# Lab notebook: edits to a helical minibinder against lipoprotein NlpI

Target, a stretch of the lipoprotein NlpI from Gammaproteobacteria: MIFSQALAIRPDMPEVFNYLGIYLTQAGNFDAAYEAFDSVLELDPTYNYAHLNRGIALYYGGRAKLAAR
Starting minibinder, 93 residues: SDSDEIINARLRRLLLQIIAYALLLAAIFGDDELLDIVDDAVELYVRKRDDGEPFTIDDVRELIDKISDEIGDEEIEDQLESLLERFLEDVNS

Computed backbone of the complex, before any changes:
């Protein structure tokens, strides 16, 4: 849906932060991913899957710090 | 001061917003050079956040300029400039 409406996309939509959060999670930038999903929830507290995605970023962020020790 | 911390937090959020917008545009246009700009901006964001270095208006302006130069679209450029102008108006009010 977002991609089919590229010219209608605005930077204040929670969807831009959600997409960034997924990108950062896949890149291993878990703390930044957490902040992106936090921004989604700040704009729309009922955003589907945002609470789960934020929790996943937090979990993997903790595991990455343990592995680096 | 509390005021400086609030402004820095708002600059951090604005930078993240612009990064997020640029990433989605890069995906839509299939623009690998824009994706490189996004990746560099993420690295800067993560580094400053991790090191406690303050975010600045220049961070935002430099990113907007790079995105605008790459895309060359007046409507997208206007959206990016509007974000910064709105921030500056809020700081002055």
């Amino acid at each position: 849906m977002i991609f089919s409406q590229a010219l209608a996309i605005r930077p204040d939509m929670p969807e831009v932060f959600n997409y960034l959060g997924i990108y950062l999670t896949q890149a291993g930038n878990f703390d930044a991913a957490y902040e992106a999903f936090d921004s989604v929830l700040e704009l729309d507290p009922t955003y589907n899957y945002a609470h789960l995605n934020r929790g996943i970023a937090l979990y993997y962020g903790g595991r990455a710090k343990l592995a680096a020790r | 001061s509390d005021s400086d911390e609030i402004i820095n937090a708002r600059l951090r959020r604005l930078l993240l917003q612009i990064i997020a917008y640029a990433l989605l545009l890069a995906a839509i246009f299939g623009d690998d050079e824009l994706l490189d700009i996004v990746d560099d901006a993420v690295e800067l964001y993560v580094r400053k956040r991790d090191d406690g270095e303050p975010f600045t208006i220049d961070d935002v302006r430099e990113l907007i300029d790079k995105i605008s130069d790459e895309i060359g679209d007046e409507e997208i450029e206007d959206q990016l400039e509007s974000l910064l102008e709105r921030f500056l108006e809020d700081v002055n009010s």

## The site and the starting design

The structures here were modelled, and every change in binding is a computed prediction, not a laboratory observation.

The target offered a greasy helical surface (Val16, Phe17, Tyr19, Leu20, Tyr23, Leu24), an acidic edge (Asp31, Glu35, Glu42) and a loop around Ile9, Arg10 and Pro11.

The binder covered it mostly with helix 1. Its Leu16, Ala20, Leu23 and Leu24 lay along the greasy surface, Tyr21 reached the loop, Gln17 hydrogen-bonded to the backbone of target Pro11, and Arg13 formed a salt bridge with target Glu42. From helix 2, binder Tyr45 and Arg49 met target Glu35. Helix 4 added Leu83 against target Pro11. This design was the first baseline.

## Mutant 1: L23Y + L24W + Q79D

Binder Leu23 touched target Tyr19, Leu20 and Tyr23, and its neighbor Leu24 touched Ile9, Val16 and Tyr19. Gln79, on helix 4, only grazed the Ile9 to Pro11 loop.

Predicted affinity class for L23Y + L24W + Q79D: compromised. The baseline stayed as it was. Tyr23 kept its predecessor's contacts, Trp24 exchanged Ile9 for Pro11, and Asp79 had no lasting contact. Gln17 also lost its hold on Pro11, perhaps because the bulky Trp24 crowded that area. The three edits cannot be separated.

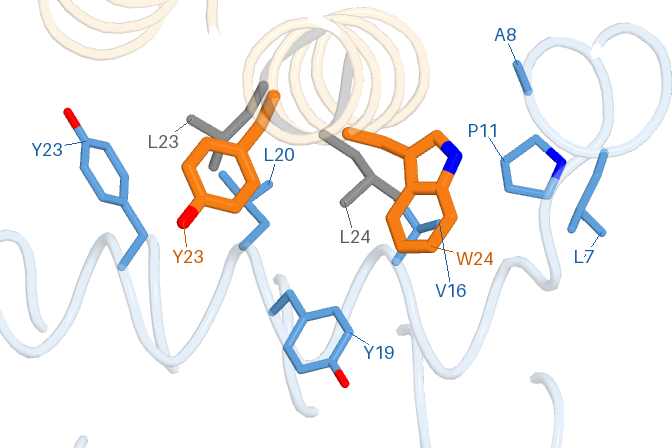
L24W and L23Y beside target residues including Val16, Tyr19, Leu20 and Tyr23; old side chains are gray, new ones orange and target residues blue. Each close-up shows one of several predicted models, with close polar atoms joined by dashes; some don't hold up in repeat predictions, and the text doesn't count them.

## Mutant 2: L24M + Y45V + L83F

Leu24 was edited again, along with two others: binder Tyr45, which lay on target Ala32 and hydrogen-bonded to Glu35, and binder Leu83, which sat against Pro11.

As a variant of the baseline, L24M + Y45V + L83F was predicted to be a weaker binder of the target, so it was set aside. Met24 kept all of Leu24's contacts and Phe83 added Asp12, but Val45 touched nothing steadily. Valine cannot replace tyrosine's hydrogen bond to Glu35, a likely part of the loss, though no single edit was isolated.

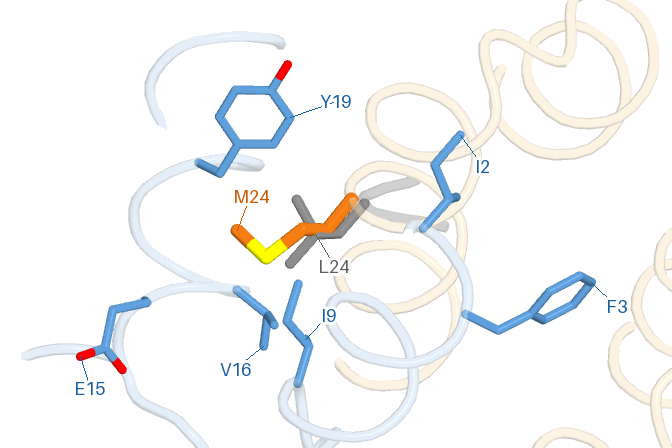
L24M with target residues including Ile9, Val16 and Tyr19.

## Mutant 3: Q79R

This single edit put a long, positively charged side chain at position 79, where Gln79 had only brushed target Ile9, Arg10 and Pro11.

With Q79R, the binder may well bind the target more avidly, according to the model. Q79R was carried forward into the new baseline. Arg79 hydrogen-bonded to the backbone of target Leu7 and Ile9 and lay against Leu7. It also came near Arg10, a like charge. The new hydrogen bonds probably outweighed that repulsion.

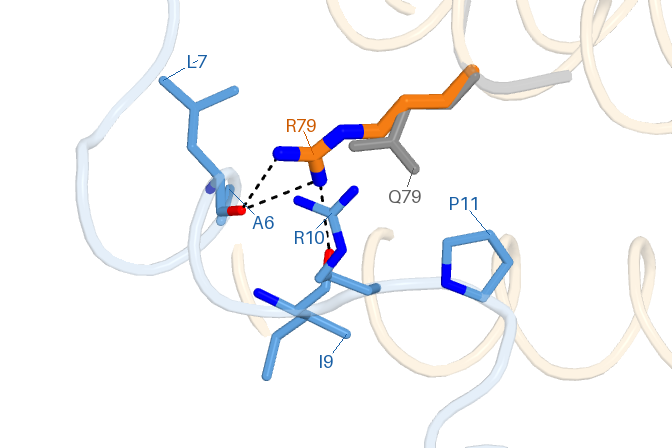
Q79R near target residues Leu7, Ile9, Arg10 and Pro11.

## Mutant 4: A20Y

Binder Ala20, mid-helix 1, fitted its small methyl group against target Val16, Phe17 and Leu20.

The binder with A20Y should, by prediction, bind the target far less avidly than the baseline, which was kept. The model gave no trustworthy placement for the mutant, so its contacts cannot be read. The likely problem is size: tyrosine is much larger than alanine, and the helix already sat close to the target here.

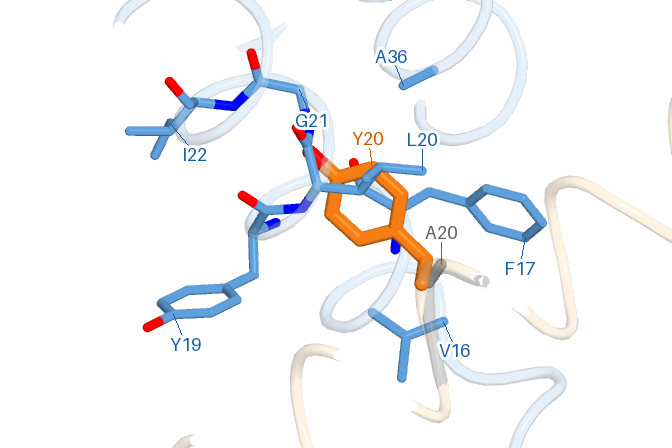
A20Y, laid onto the earlier design's pose, with target residues including Val16, Phe17 and Leu20.

## Mutant 5: R13A + Q17A + L23I

Three helix 1 residues changed together. Arg13 had a salt bridge with target Glu42, Gln17 hydrogen-bonded to the backbone of Pro11 and touched Phe17, and Leu23 covered Tyr19, Leu20 and Tyr23.

Predicted affinity class for R13A + Q17A + L23I: severely compromised. The baseline did not change. Again the modelled pose was too uncertain to read. Alanine can supply neither the charge of Arg13 nor the hydrogen bond of Gln17, which may account for much of the drop, but the edits were not tested apart.

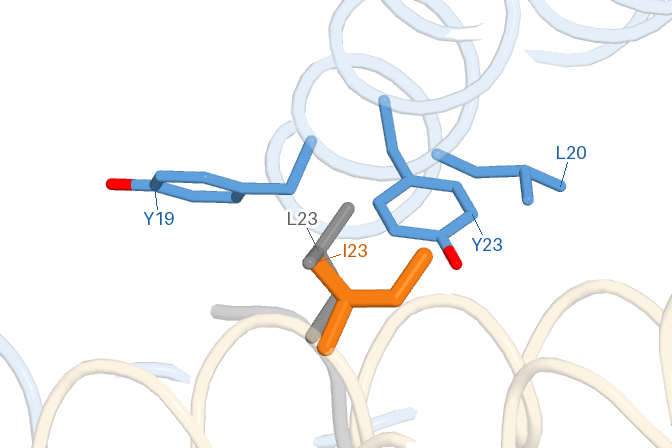
L23I with target residues Tyr19, Leu20 and Tyr23.

## Mutant 6: R79F

The edit replaced the baseline's Arg79, with its hydrogen bonds to the backbone of target Leu7 and Ile9, by an aromatic ring.

As a variant of the baseline, R79F was predicted to be a much weaker binder of the target, and it was dropped. Phe79 rested on Leu7 and Pro11, but its side chain cannot hydrogen-bond to the backbone. Binder Gln17, Tyr21 and Ile28 each lost a loop-side contact too, so the damage seems to have spread beyond position 79.

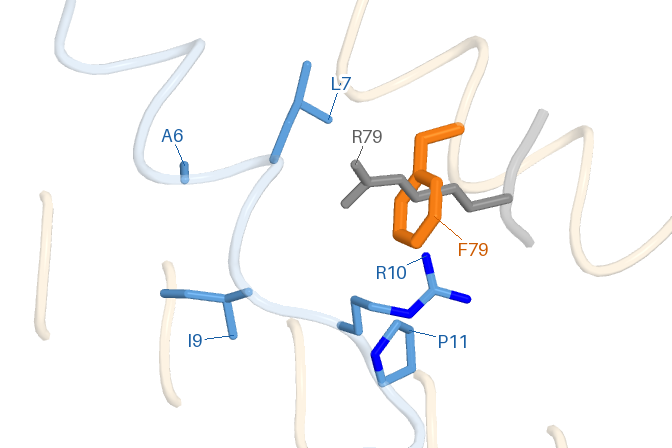
R79F near target residues Leu7, Ile9, Arg10 and Pro11.

## Mutant 7: L24H + L25S + I76V

Leu24 lay on target Ile9, Val16 and Tyr19. Next to it, Leu25 only skimmed Ala6, and Ile76 on helix 4 had no steady target contact.

With L24H + L25S + I76V, the binder may well bind the target far less avidly, the model suggested. The baseline held. His24 touched Glu15 and Val16 but gave up Ile9 and Tyr19, while Ser25 and Val76 made only glancing contacts. Polar side chains in place of two leucines probably weakened the greasy packing, though the share of each edit is unknown.

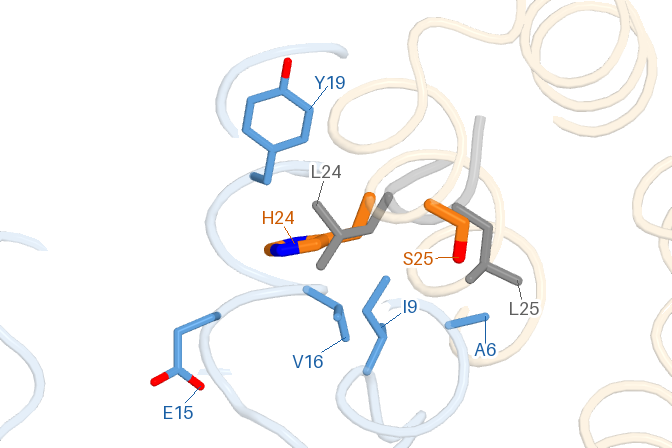
L24H and L25S with target residues including Ile9, Glu15, Val16 and Tyr19.

## Mutant 8: D73S

Binder Asp73 sat in a loop and made only a fleeting contact with target Leu7.

The binder with D73S should, by prediction, bind the target about as avidly as the baseline, which therefore stayed in place. Ser73 was just as loosely placed, now near Phe3. With so little contact before or after, a small change is unsurprising.

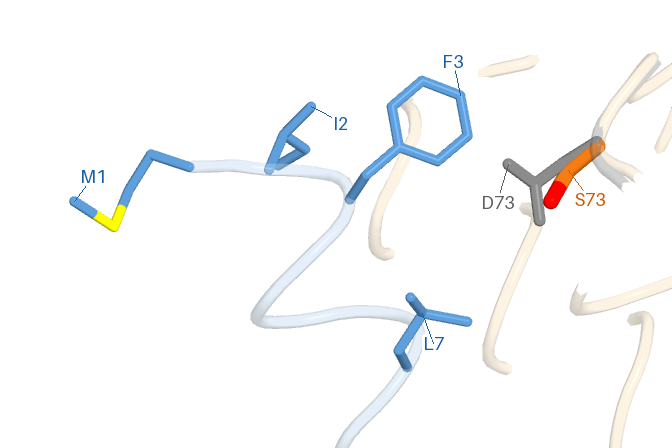
D73S with target residues including Phe3 and Leu7.

## Mutant 9: A20M

Position 20 was edited again, this time from alanine to the flexible, unbranched methionine. Ala20 still touched target Val16, Phe17 and Leu20.

Predicted affinity class for A20M: severely compromised. The baseline kept Ala20. No dependable pose emerged, so the contacts say nothing directly. Methionine is greasy enough for this surface, which again points to size as the likely obstacle.

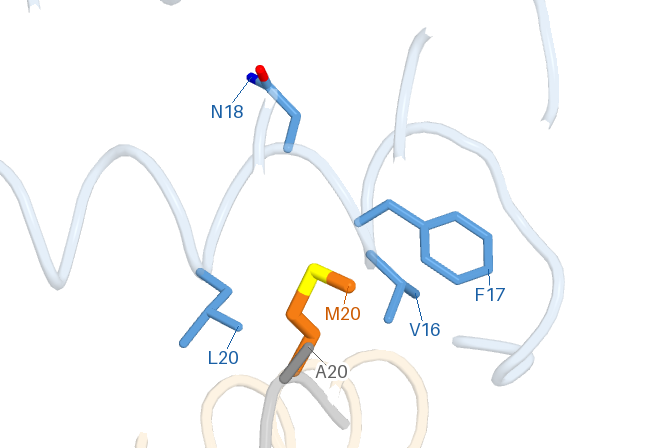
A20M with target residues including Val16, Phe17 and Leu20.

## Mutant 10: R12G + A20M + D73L

A20M returned with two partners. Binder Arg12 lay at the fringe of target Glu35, and Asp73 hovered near Leu7.

As a variant of the baseline, R12G + A20M + D73L was predicted to be a much weaker binder of the target, and nothing was carried forward. The pose was once more unreliable. A20M alone had fared about as badly, so it could account for the result, leaving the other two edits unjudged.

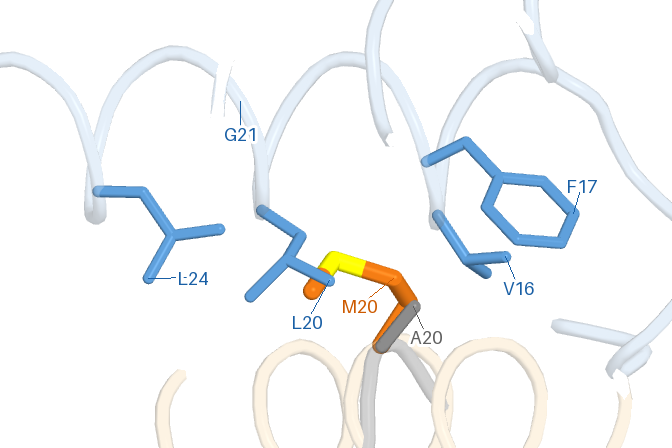
A20M, laid onto the earlier design's pose, with target residues including Val16, Phe17 and Leu20.

## Mutant 11: Y21F + L24Q + R79K

Binder Tyr21 rested on target Ile9, Arg10 and Pro11, Leu24 on Ile9, Val16 and Tyr19, and Arg79 hydrogen-bonded to the backbone of Leu7 and Ile9.

With Y21F + L24Q + R79K, the binder may well bind the target less avidly, in the model's estimate. The baseline remained. Phe21 and Gln24 kept their predecessors' contacts, and Lys79 kept the hydrogen bonds but not the packing on Leu7. A polar glutamine on a greasy patch is one plausible cost, but the contacts do not settle the matter.

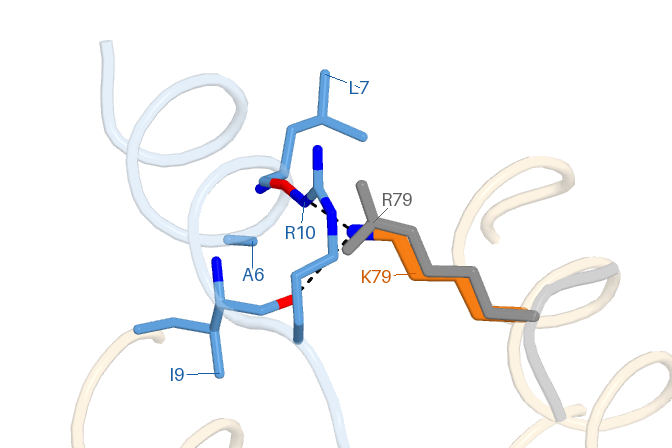
R79K near target residues Ala6, Leu7, Ile9 and Arg10.

## Mutant 12: Y21F

Here Y21F stood alone, removing only the hydroxyl group of the binder tyrosine on target Ile9, Arg10 and Pro11.

The binder with Y21F should, by prediction, bind the target far less avidly than the baseline, which kept Tyr21. Phe21 touched the same three residues, so the contacts do not explain the size of the drop. The missing hydroxyl is the obvious suspect, yet the triple mutant containing this same edit had fallen less.

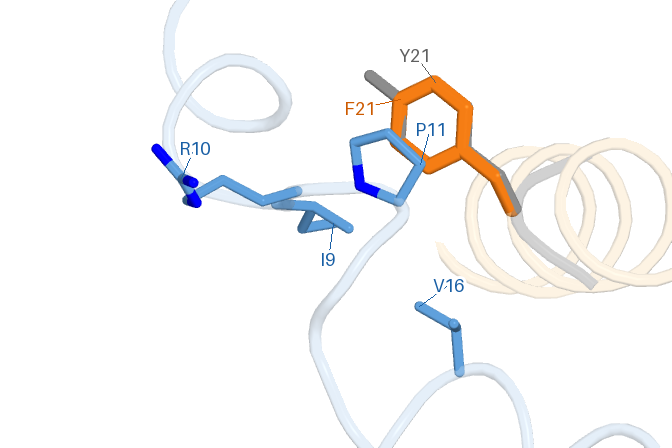
Y21F with target residues including Ile9, Arg10 and Pro11.

## Mutant 13: D39S

Binder Asp39, on helix 2, hydrogen-bonded to target Tyr23.

Predicted affinity class for D39S: essentially unaltered. The baseline kept Asp39. Ser39 only brushed Tyr23, and nearby Leu35 lost its contact there, while binder Val46 gained one with Asn29. The hydrogen bond from position 39 therefore seems to have contributed little overall.

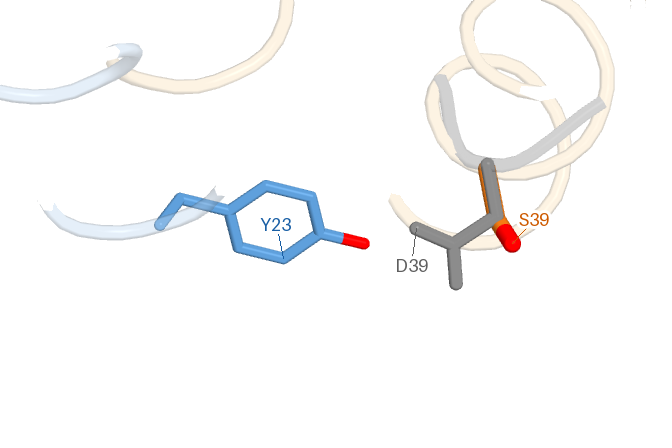
D39S beside target residue Tyr23.

## Mutant 14: Y21Q

This edit exchanged the aromatic ring of Tyr21, against target Ile9, Arg10 and Pro11, for a polar amide.

As a variant of the baseline, Y21Q was predicted to be a much weaker binder of the target, and it was not kept. Gln21 touched Ile9 and hydrogen-bonded to the backbone of Arg10, but lost Pro11. The new hydrogen bond probably did not make up for the lost aromatic surface.

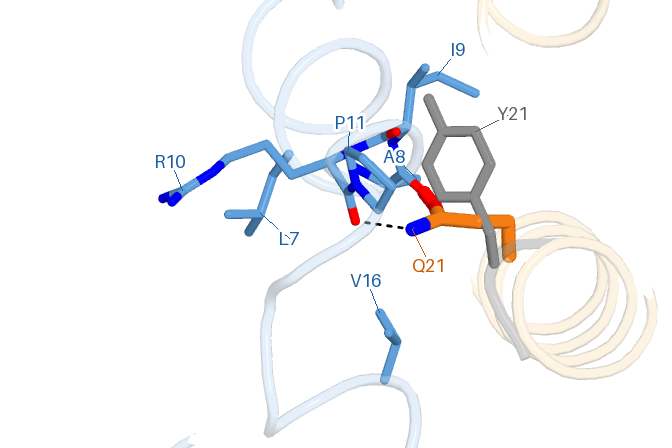
Y21Q with target residues including Ile9, Arg10 and Pro11.

## Mutant 15: Q17Y

Binder Gln17 hydrogen-bonded to the backbone of target Pro11 and lay on Pro11 and Phe17. The edit put a larger, aromatic side chain there.

With Q17Y, the binder may well bind the target far less avidly, the model indicated. The baseline retained Gln17. Tyr17 gained contacts of its own, including a hydrogen bond to the backbone of Arg10, but binder Tyr21 lost Arg10 and Pro11, and Leu24 lost Val16. The bulkier residue probably displaced its neighbors.

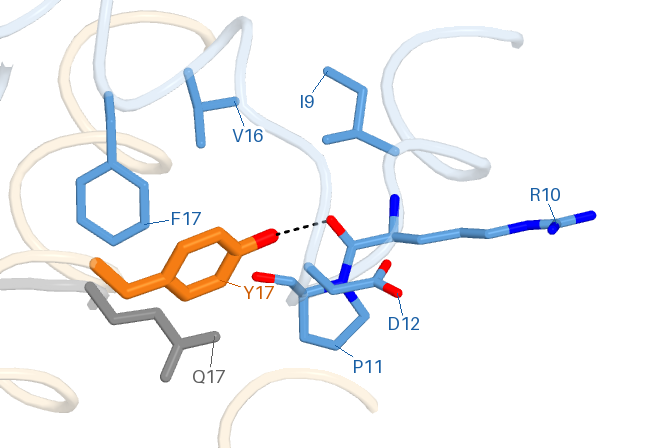
Q17Y with target residues including Arg10, Pro11, Val16 and Phe17.

## Mutant 16: L23H + A27S + V46D

Binder Leu23 covered target Tyr19, Leu20 and Tyr23, Ala27 touched Tyr19, and Val46 on helix 2 grazed Asn29 and Ala32.

The binder with L23H + A27S + V46D should, by prediction, bind the target more avidly than the baseline. All three edits were carried forward. His23 kept every contact of Leu23, Ser27 lost Tyr19, and Asp46 hydrogen-bonded to Asn29. That polar pairing is a plausible source of the gain, but the edits were never separated.

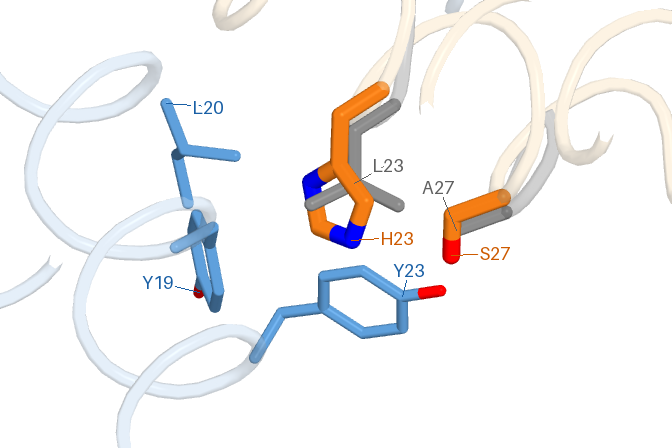
L23H and A27S with target residues Tyr19, Leu20 and Tyr23.

## The final design

The best design overall carried Q79R, L23H, A27S and V46D, and was predicted to bind more strongly than the start.

Final sequence: SDSDEIINARLRRLLLQIIAYAHLLASIFGDDELLDIVDDAVELYDRKRDDGEPFTIDDVRELIDKISDEIGDEEIEDRLESLLERFLEDVNS

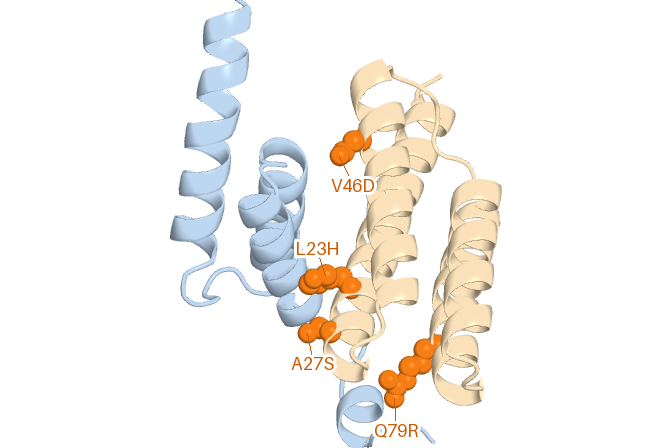
The whole final complex, with the target pale blue, the binder pale orange and the side chains that differ from the start shown as orange spheres.

## What this target wants from a binder

The predictions favor a first helix that lies close to the target's greasy surface. Position 20 needs a small residue: both larger side chains tried alone there were predicted to be very costly. Position 21 favors tyrosine, since phenylalanine and glutamine each did badly alone, although the contacts do not show why the hydroxyl matters. Position 17 favors glutamine, compact enough to leave Tyr21 in place while reaching the backbone of Pro11.

Leucine is the safest choice at position 24. Every mutant that replaced it was predicted to be weaker, but always alongside other edits. Position 23 tolerated histidine within a successful group.

At the loop, position 79 favors arginine, which can reach the backbone of Leu7 and Ile9; phenylalanine there was predicted to be very costly. Along the acidic edge, basic residues such as Arg12, Arg13 and Arg49 suit Glu35 and Glu42, by charge and by the modelled contacts, though no edit tested them alone. Asp46 is a promising partner for Asn29, with the same caution. Positions 39 and 73 each accepted serine with little predicted change, so they offer room for other needs.

What to avoid is bulk where the helix sits close, and the loss of side chains that reach the loop's backbone.